# Shaping a nanobody against a Frankia HIT domain protein

The surface that this nanobody covers is made of several β-strands and their neighbouring loops, where hydrophobic side chains lie among histidines and other polar groups. It belongs to a HIT domain-containing protein from an unclassified Frankia, and the sequence shown may be only one domain of that protein.

Target sequence: MRRYAGSVAFTPLNPATRGHTLVVPNRHHEGIWDVDRSTWQGLMGVVHLVAGKLRQELRPDGINIIQSTGEAATQTMFHLHVHLVPRYAGDAMGPIWPTREVHRASP

Starting nanobody: QVQLVESGGGLVQPGGSLRLSCAASGFTFSSVAMSWVRQAPGEGFEWVSSILPLGVVFDGDSAKGRFTTSRDDAKNTLYLQMSNLQPEDTGVYYCATLDFSTPSGGFGSWGQGTQVTVSS

Folding the sequences together gives this model.
């Protein structure tokens, strides 16, 4: 875990993948609707920096950067936070988009 | 086994103060974000405050200006210093581990709670 200018980075209690990192601004905001532009810009700068460190240290196959606001977007903790989720082939997280079912053509 | 044990609740008059403690064991306390959550009789849970690793504190509206959240990582203990208590602060106060991961997360382990009653 580490302090950055205006934010803190740490590992969630139950990481989705190896290297899953949270970045949280130092002041309370519930989500994207409540944060001022300057704080958001600083937060994204830290996210970008941390993503670079994760790439160098862990060599993941990809990364998801996820911010969710509101229950419909599955927000369960009402503190503005950004997930950096390193991705690996076959990891436990699975796809983040719905998988379209492929239906057989009608006979 | 994760264990969280709250203490320090009681009966106070309006305007009074209490200090709640939460003794933690079974995990690396210093690496885990923690929260205080309360439940008034017949109501849902209300988030009071959270404290991240490295001591960054977020206060909910009810705590702002009146409650101070702190942690002592050497003693594995979370604190809530409450001042200027009012009858609407009456309820059971829980400490919980904070899990930002999946939508089924939010709060991980919970304590049994400590009762705070504010009345004339």
């Amino acid at each position: 875990m580490r302090r950055y200018a205006g934010s803190v980075a740490f590992t969630p209690l139950n990481p989705a993948t190896r290297g899953h990192t949270l970045v949280v601004p130092n002041r309370h905001h519930e989500g994207i609707w409540d944060v001022d532009r300057s704080t958001w810009q600083g937060l994204m700068g830290v996210v970008h920096l941390v993503a670079g460190k994760l790439r160098q240290e862990l060599r993941p196959d990809g990364i998801n950067i996820i911010q969710s606001t509101g229950e419909a977007a599955t927000q369960t903790m009402f503190h503005l936070h950004v997930h950096l989720v390193p991705r690996y082939a076959g990891d436990a997280m699975g796809p983040i988009w719905p998988t379209r079912e492929v239906h057989r053509a009608s006979p | 086994q994760v264990q969280l044990v709250e203490s320090g609740g009681g009966l106070v008059q309006p305007g009074g103060s209490l200090r709640l403690s939460c003794a933690a064991s079974g995990f690396t306390f210093s690496s885990v974000a923690m929260s205080w959550v309360r439940q008034a009789p017949g109501e849902g849970f209300e988030w009071v405050s959270s404290i991240l690793p490295l001591g960054v504190v977020f206060d909910g509206d009810s705590a702002k200006g009146r409650f101070t959240t702190s942690r002592d990582d050497a003693k594995n203990t979370l604190y809530l210093q409450m001042s200027n208590l009012q009858p609407e602060d009456t309820g059971v106060y829980y400490c919980a581990t904070l899990d930002f991961s999946t939508p089924s997360g939010g709060f991980g382990s919970w304590g049994q709670g400590t009762q705070v009653t504010v009345s004339s």

Residues are numbered sequentially along each chain, so nanobody positions do not follow an antibody numbering scheme. Every structure and every change in binding described here is computed, and none is measured. Each design makes one substitution in the current lead, which at first is the starting nanobody, and is compared with that lead.

## CDR1 and CDR2 along the target's strands

The first design makes the substitution L52Y in CDR2, where the leucine rests against target F10 and V24. It is a poorer predicted binder, and the starting nanobody remains the lead. The variant cannot be placed reliably on the target, so its contacts are unknown. Tyrosine may be too large or too polar for this hydrophobic spot.

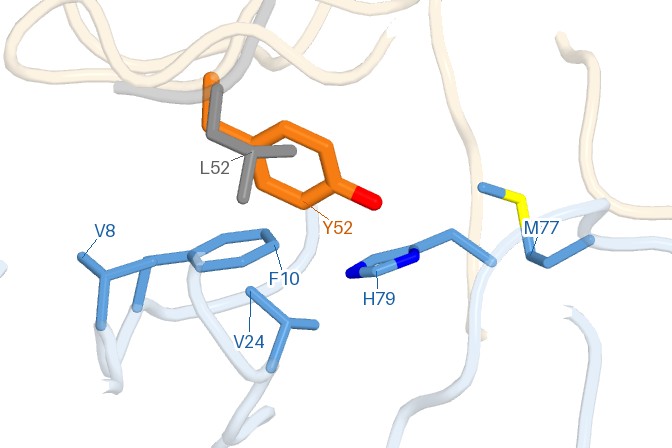
The L52Y substitution, with the old side chain in gray, the new one in orange, and target residues including F10 and V24 in blue. Each close-up shows one of several predicted models, with close polar atoms joined by dashes; the text follows the consensus of the predictions, so the two can differ.

Nearby in CDR2, L54 lies against target M1, R2 and R3, and its backbone forms a hydrogen bond to R3. The substitution L54I keeps the size of the side chain but moves its branch next to the backbone. It is predicted to be harmful and is not kept. No dependable complex emerges, so a poor fit for the β-branched shape is only a possibility.

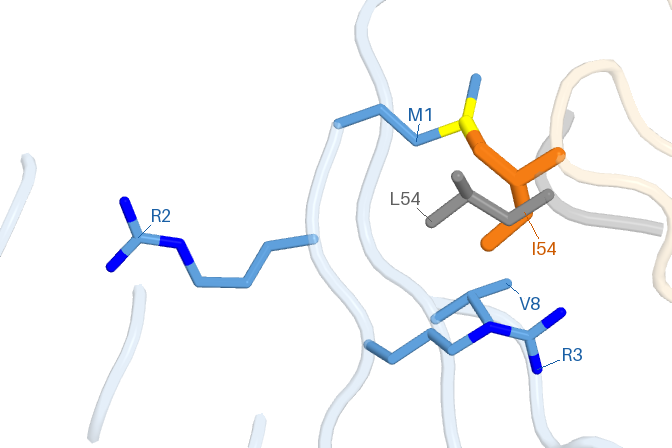
L54I beside target M1, R2, R3 and V8.

In CDR1, A33T adds a hydroxyl and a methyl group to an alanine that only grazes target F10. This design comes out behind in the prediction, and alanine stays. Its position on the target is too uncertain to show why, although there may be little spare room here.

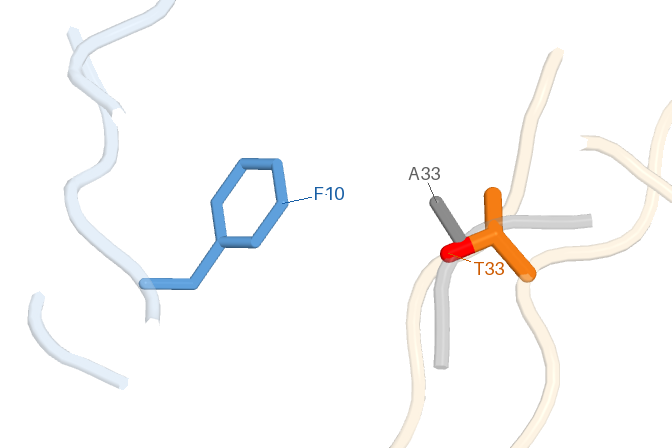
A33T next to target F10.

## CDR3 near target M77 and T76

L98 in CDR3 makes hydrophobic contact with target M77, and L98V shortens it by one carbon. The substitution is predicted to be neutral, so the lead is unchanged. Valine still reaches M77, which probably explains why it can stand in for leucine in this background.

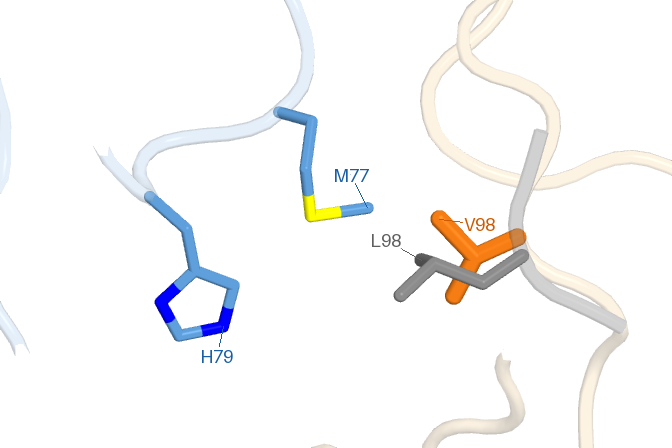
L98V with target M77 and H79.

Further along CDR3, T102P replaces a threonine that makes only glancing contact with target T76. The design is a better predicted binder and becomes the current lead. The proline lies against a different target residue, H83. Its ring offers a nonpolar surface to the histidine and also restricts the loop's backbone, and either effect could contribute.

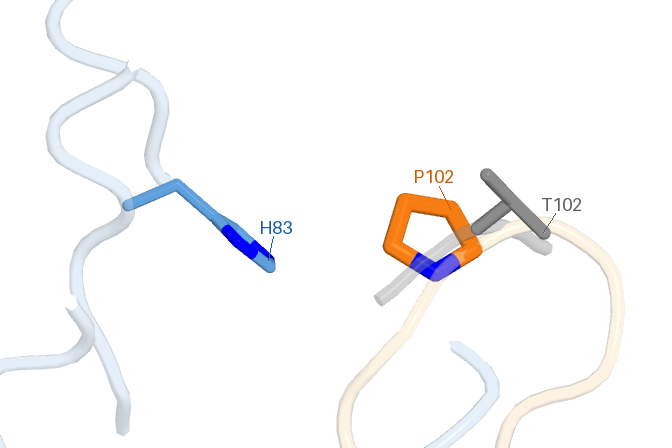
T102P beside target H83.

## CDR2 at the target's V24 to H28 segment

F58 in CDR2 sets its ring against target V24, R27, H28 and H79. The substitution F58W supplies a larger ring system that can also donate a hydrogen bond. It is predicted to be beneficial and joins T102P in the current lead.

Tryptophan keeps those contacts and adds a hydrogen bond to the backbone of target N26. Elsewhere, binder L98 now reaches target H79, while binder S50 loses its hydrogen bond to H79 and binder L52 separates from target F10 and V24. The broader ring and new interactions appear to outweigh these losses.

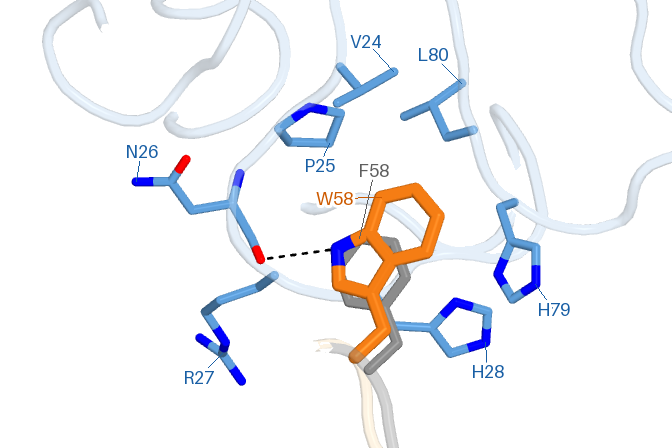
F58W among target V24, N26, R27, H28 and H79.

## CDR2 and CDR3 on the target's loops and N-terminus

In the current lead, binder L98 touches both M77 and H79 of the target. L98I changes the branching of this side chain without changing its volume. The design comes out behind in the prediction and is set aside. Isoleucine holds M77 but misses H79, suggesting that leucine's shape helps it span the pair. The valine design was made before the H79 contact appeared, so it did not have that contact to lose.

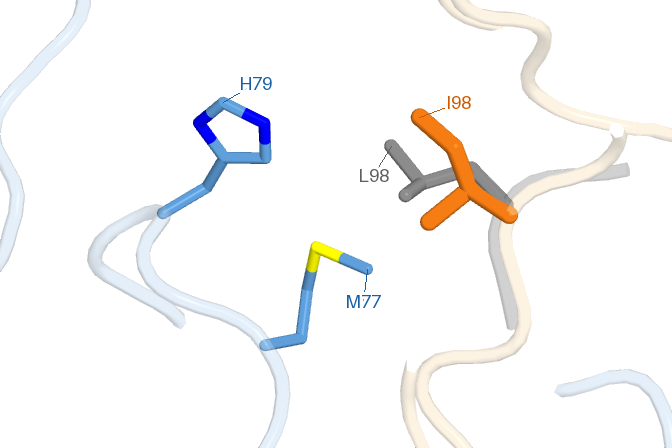
L98I with target M77 and H79.

L54Y puts an aromatic side chain in place of the CDR2 leucine that lies along target M1, R2 and R3. The prediction rates it as deleterious, and leucine is retained. Tyrosine forms hydrogen bonds to the backbone of M1 and R2 and rests against both. The backbone hydrogen bond to R3 survives, but the packing against R3 does not. New hydrogen bonds need not repay a poorer fit, especially near a chain end, where water is likely to compete for them.

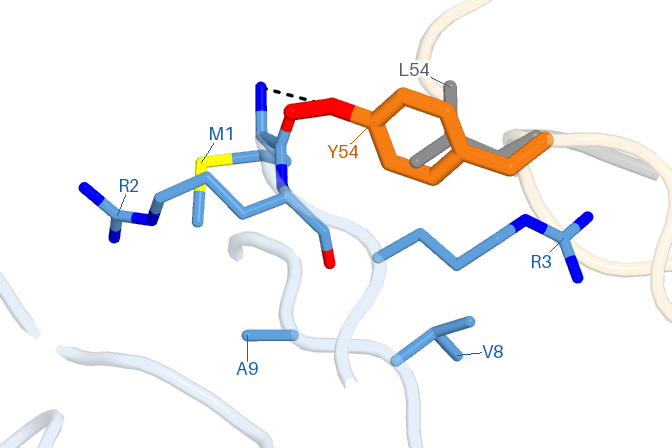
L54Y near target M1, R2, R3, V8 and A9.

S101 in CDR3 touches target N14 and forms hydrogen bonds to the backbone of L13 and N14. S101T keeps the hydroxyl and adds a methyl group. The result is a poorer predicted binder, which is not carried forward. Threonine preserves the interactions with N14 but loses the bond to L13. Binder W58, L98 and P102 also lose contact with target R27, H79 and H20, respectively, H20 being the proline's partner in the current lead. The extra methyl may nudge the loop enough to disturb distant contacts.

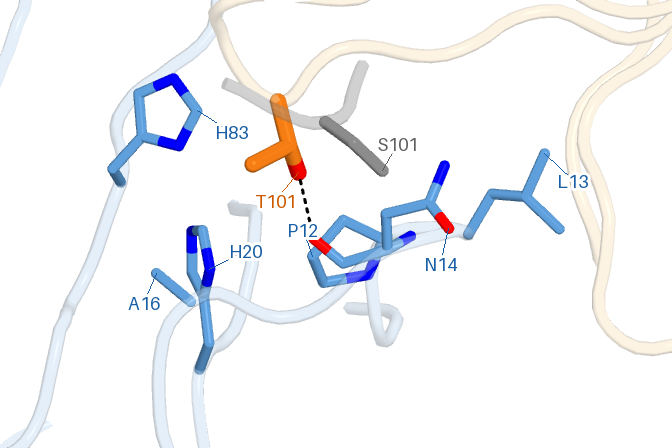
S101T among target residues including L13, N14 and H20.

L98S exchanges the leucine spanning target M77 and H79 for a small polar residue. This design falls far behind in the prediction, and the lead stands. Serine makes only marginal contact with M77 and no longer packs against H79. The size of the setback is consistent with the removal of most of a useful hydrophobic surface.

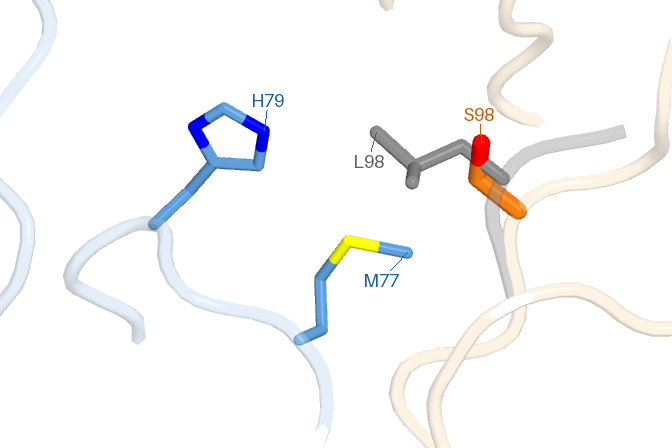
L98S with target M77 and H79.

## The C-terminal side of CDR3

F107 in CDR3 has no persistent contact with the target, and F107Y adds a hydroxyl to its ring. The substitution is predicted to be helpful, so the current lead now carries T102P, F58W and F107Y. Tyrosine makes no lasting contact either, and binder W58 loses its contact with target R27. The contacts do not explain the gain. An effect on the loop's conformation or its exposure to water is possible.

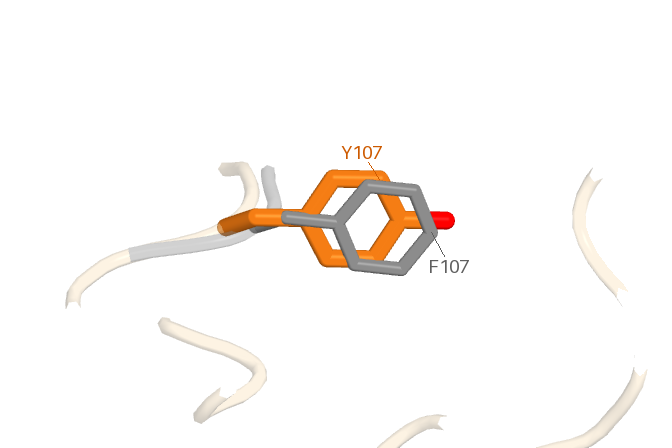
F107Y, with no target residue close enough to be drawn.

## CDR2 against target H28 and H79

Binder W58 now lies against target V24, H28 and H79, with hydrogen bonds to the backbone of P25 and N26. W58L makes it smaller and aliphatic. The substitution is predicted to be harmful, and tryptophan stays. Leucine touches R27, H28 and H79 but gives up V24 and the hydrogen bonds, while binder L98 loses H79. Binder L52 gains contact with target V8, F10 and V24, apparently too little to replace what the indole ring provides.

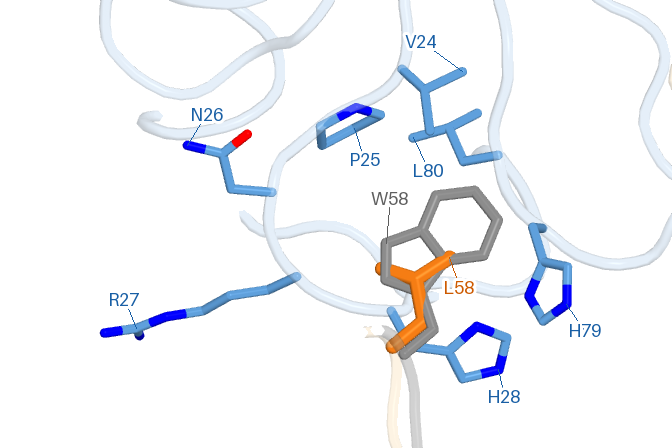
W58L among target V24, P25, N26, R27, H28 and H79.

W58I replaces the same tryptophan, with its ring contacts and bonds to the target backbone, by a β-branched residue. This is a much poorer predicted binder than the current lead and is discarded. Isoleucine reaches only target H28 and H79. Binder L52 again gains V8, F10 and V24, but both L98 and the nanobody's framework residue W47 lose H79. Taken together, the variants at position 58 suggest that this site favors a broad ring with a hydrogen bond donor.

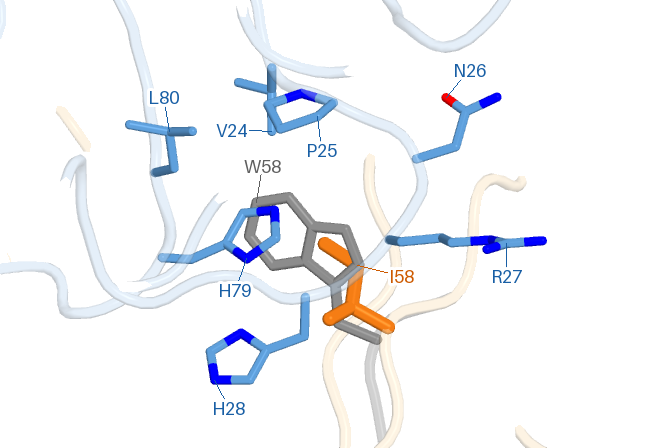
W58I among target V24, P25, N26, H28 and H79.

## CDR3 between the target's L13 and M77 loops

G106 in CDR3 just brushes target M77, and G106K gives it a long, positively charged side chain. Predicted binding is about the same, so the lead keeps glycine. Lysine also makes only slight contact with M77. Binder Y107 comes to rest on that methionine as L98 and F100 leave it, so the contacts seem to be redistributed without net benefit.

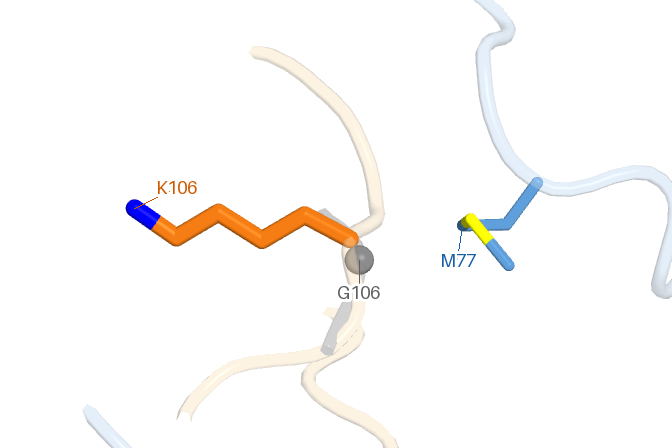
G106K near target M77.

P103I replaces a CDR3 proline that skims target T74 with a larger hydrophobic residue. The design comes out behind in the prediction and is not adopted. Isoleucine finds no stable partner on the target. Binder D99 gains a hydrogen bond to target N14 and binder P102 gains contact with H83, but S101 loses its bond to the backbone of target L13. Proline may therefore matter more for the shape of the loop than for what it touches.

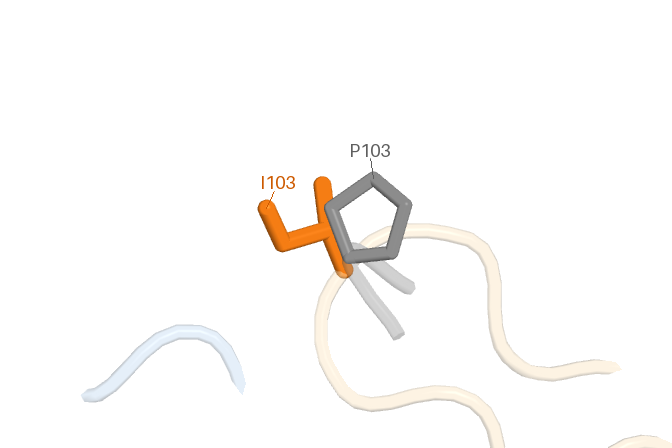
P103I, with no target residue near enough to appear.

The adjacent proline, P102, rests against target H20, and P102S makes this position polar and more flexible. The substitution is predicted to be deleterious, so proline remains. Serine only grazes target H81 and H83. Target L13 also loses its contact with binder V32 and its backbone hydrogen bond with binder S101. Both serine and threonine trail proline here, which supports the idea that the ring helps seat CDR3.

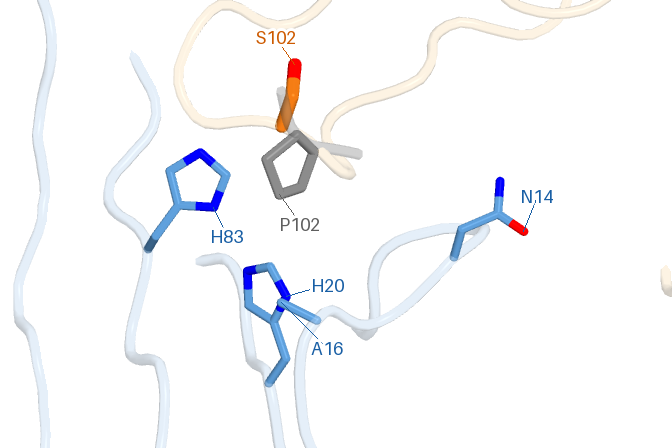
P102S with target N14, A16, H20 and H83.

L98F places an aromatic ring where the binder's leucine meets target M77 and H79. It gives a poorer predicted binder, leaving the lead as it is. Phenylalanine keeps both partners, and binder P102 even gains contact with target H83, so lost contacts do not account for the result. The larger, flatter side chain may fit with some strain.

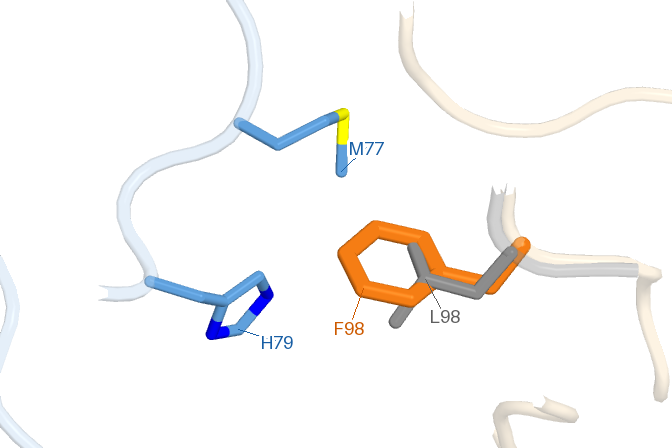
L98F with target M77 and H79.

D99 in CDR3 lies against target L13. D99S shortens the side chain and removes its negative charge. The prediction finds this strongly deleterious, and aspartate is kept. Serine leaves L13 and makes only faint contact with target M77, while binder V32 also loses L13. Aspartate may help organize the binder around this target loop, where it forms a hydrogen bond to N14 in the starting design. This substitution alone cannot separate the role of charge from that of shape.

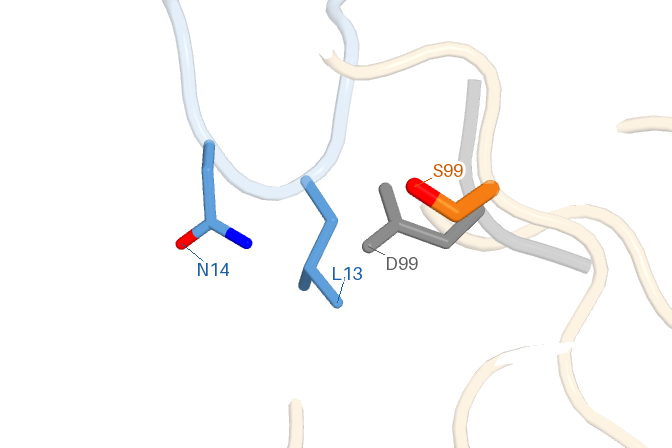
D99S beside target L13 and N14.

## CDR2 at the target's N-terminus

In the current lead, binder L54 touches target M1, R2, R3 and V8, and L54V shortens its reach. The substitution is predicted to be harmful and is dropped. Valine retains M1, R3, V8 and the backbone hydrogen bond to R3, but loses R2. Binder P53 also parts from target F10, and binder V56 from target V8. Since isoleucine and tyrosine fall behind as well, leucine's particular length and branching seem to suit this site.

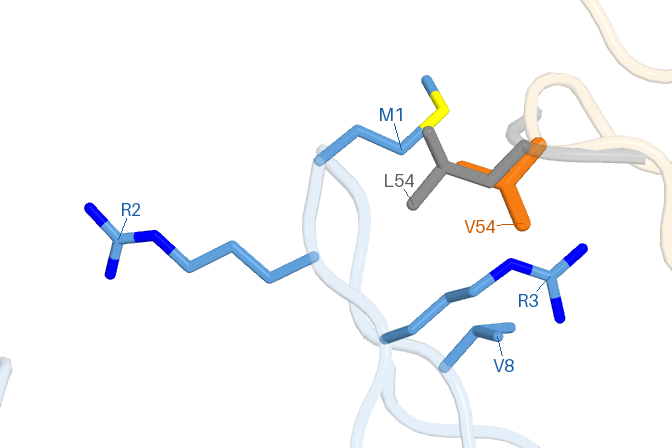
L54V beside target M1, R2, R3 and V8.

## The whole interface

The best design overall carries F58W, T102P and F107Y. It is a far better predicted binder than the starting nanobody, and its interface is modelled with confidence.

Final nanobody: QVQLVESGGGLVQPGGSLRLSCAASGFTFSSVAMSWVRQAPGEGFEWVSSILPLGVVWDGDSAKGRFTTSRDDAKNTLYLQMSNLQPEDTGVYYCATLDFSPPSGGYGSWGQGTQVTVSS

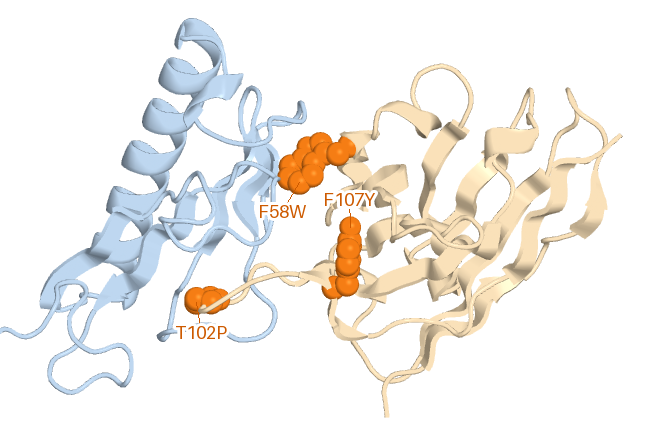
The final complex, with the target in pale blue, the binder in pale orange, and the side chains that differ from the start as orange spheres.

In CDR2, the predictions favor tryptophan at position 58, where it covers target V24, H28 and H79 and forms hydrogen bonds to the backbone of P25 and N26. They favor leucine at position 54, against the target's N-terminal residues and V8. Binder W47, P53 and V56 supply surrounding contacts, though no substitution tests their importance.

In CDR3, the predictions favor leucine at 98 to span target M77 and H79, aspartate at 99 beside L13, serine at 101 to bond with the backbone of L13 and N14, and proline at 102 against H20. Binder F100, also untested, lies among target F10, L22, M77 and H81. Proline at 103 and tyrosine at 107 are preferred despite having little or no direct contact.

The substitutions most clearly to avoid are serine at 98 or 99 and isoleucine at 58. The added bulk tried at 33, 52, 54, 98 and 101 is also disfavored, as are β-branched residues at 54 and the replacements tried for either CDR3 proline. As modelled, this target favors a large aromatic residue beside H28 and H79, closely fitted leucines at its N-terminus and at M77, and a CDR3 that keeps its contacts with L13 and N14.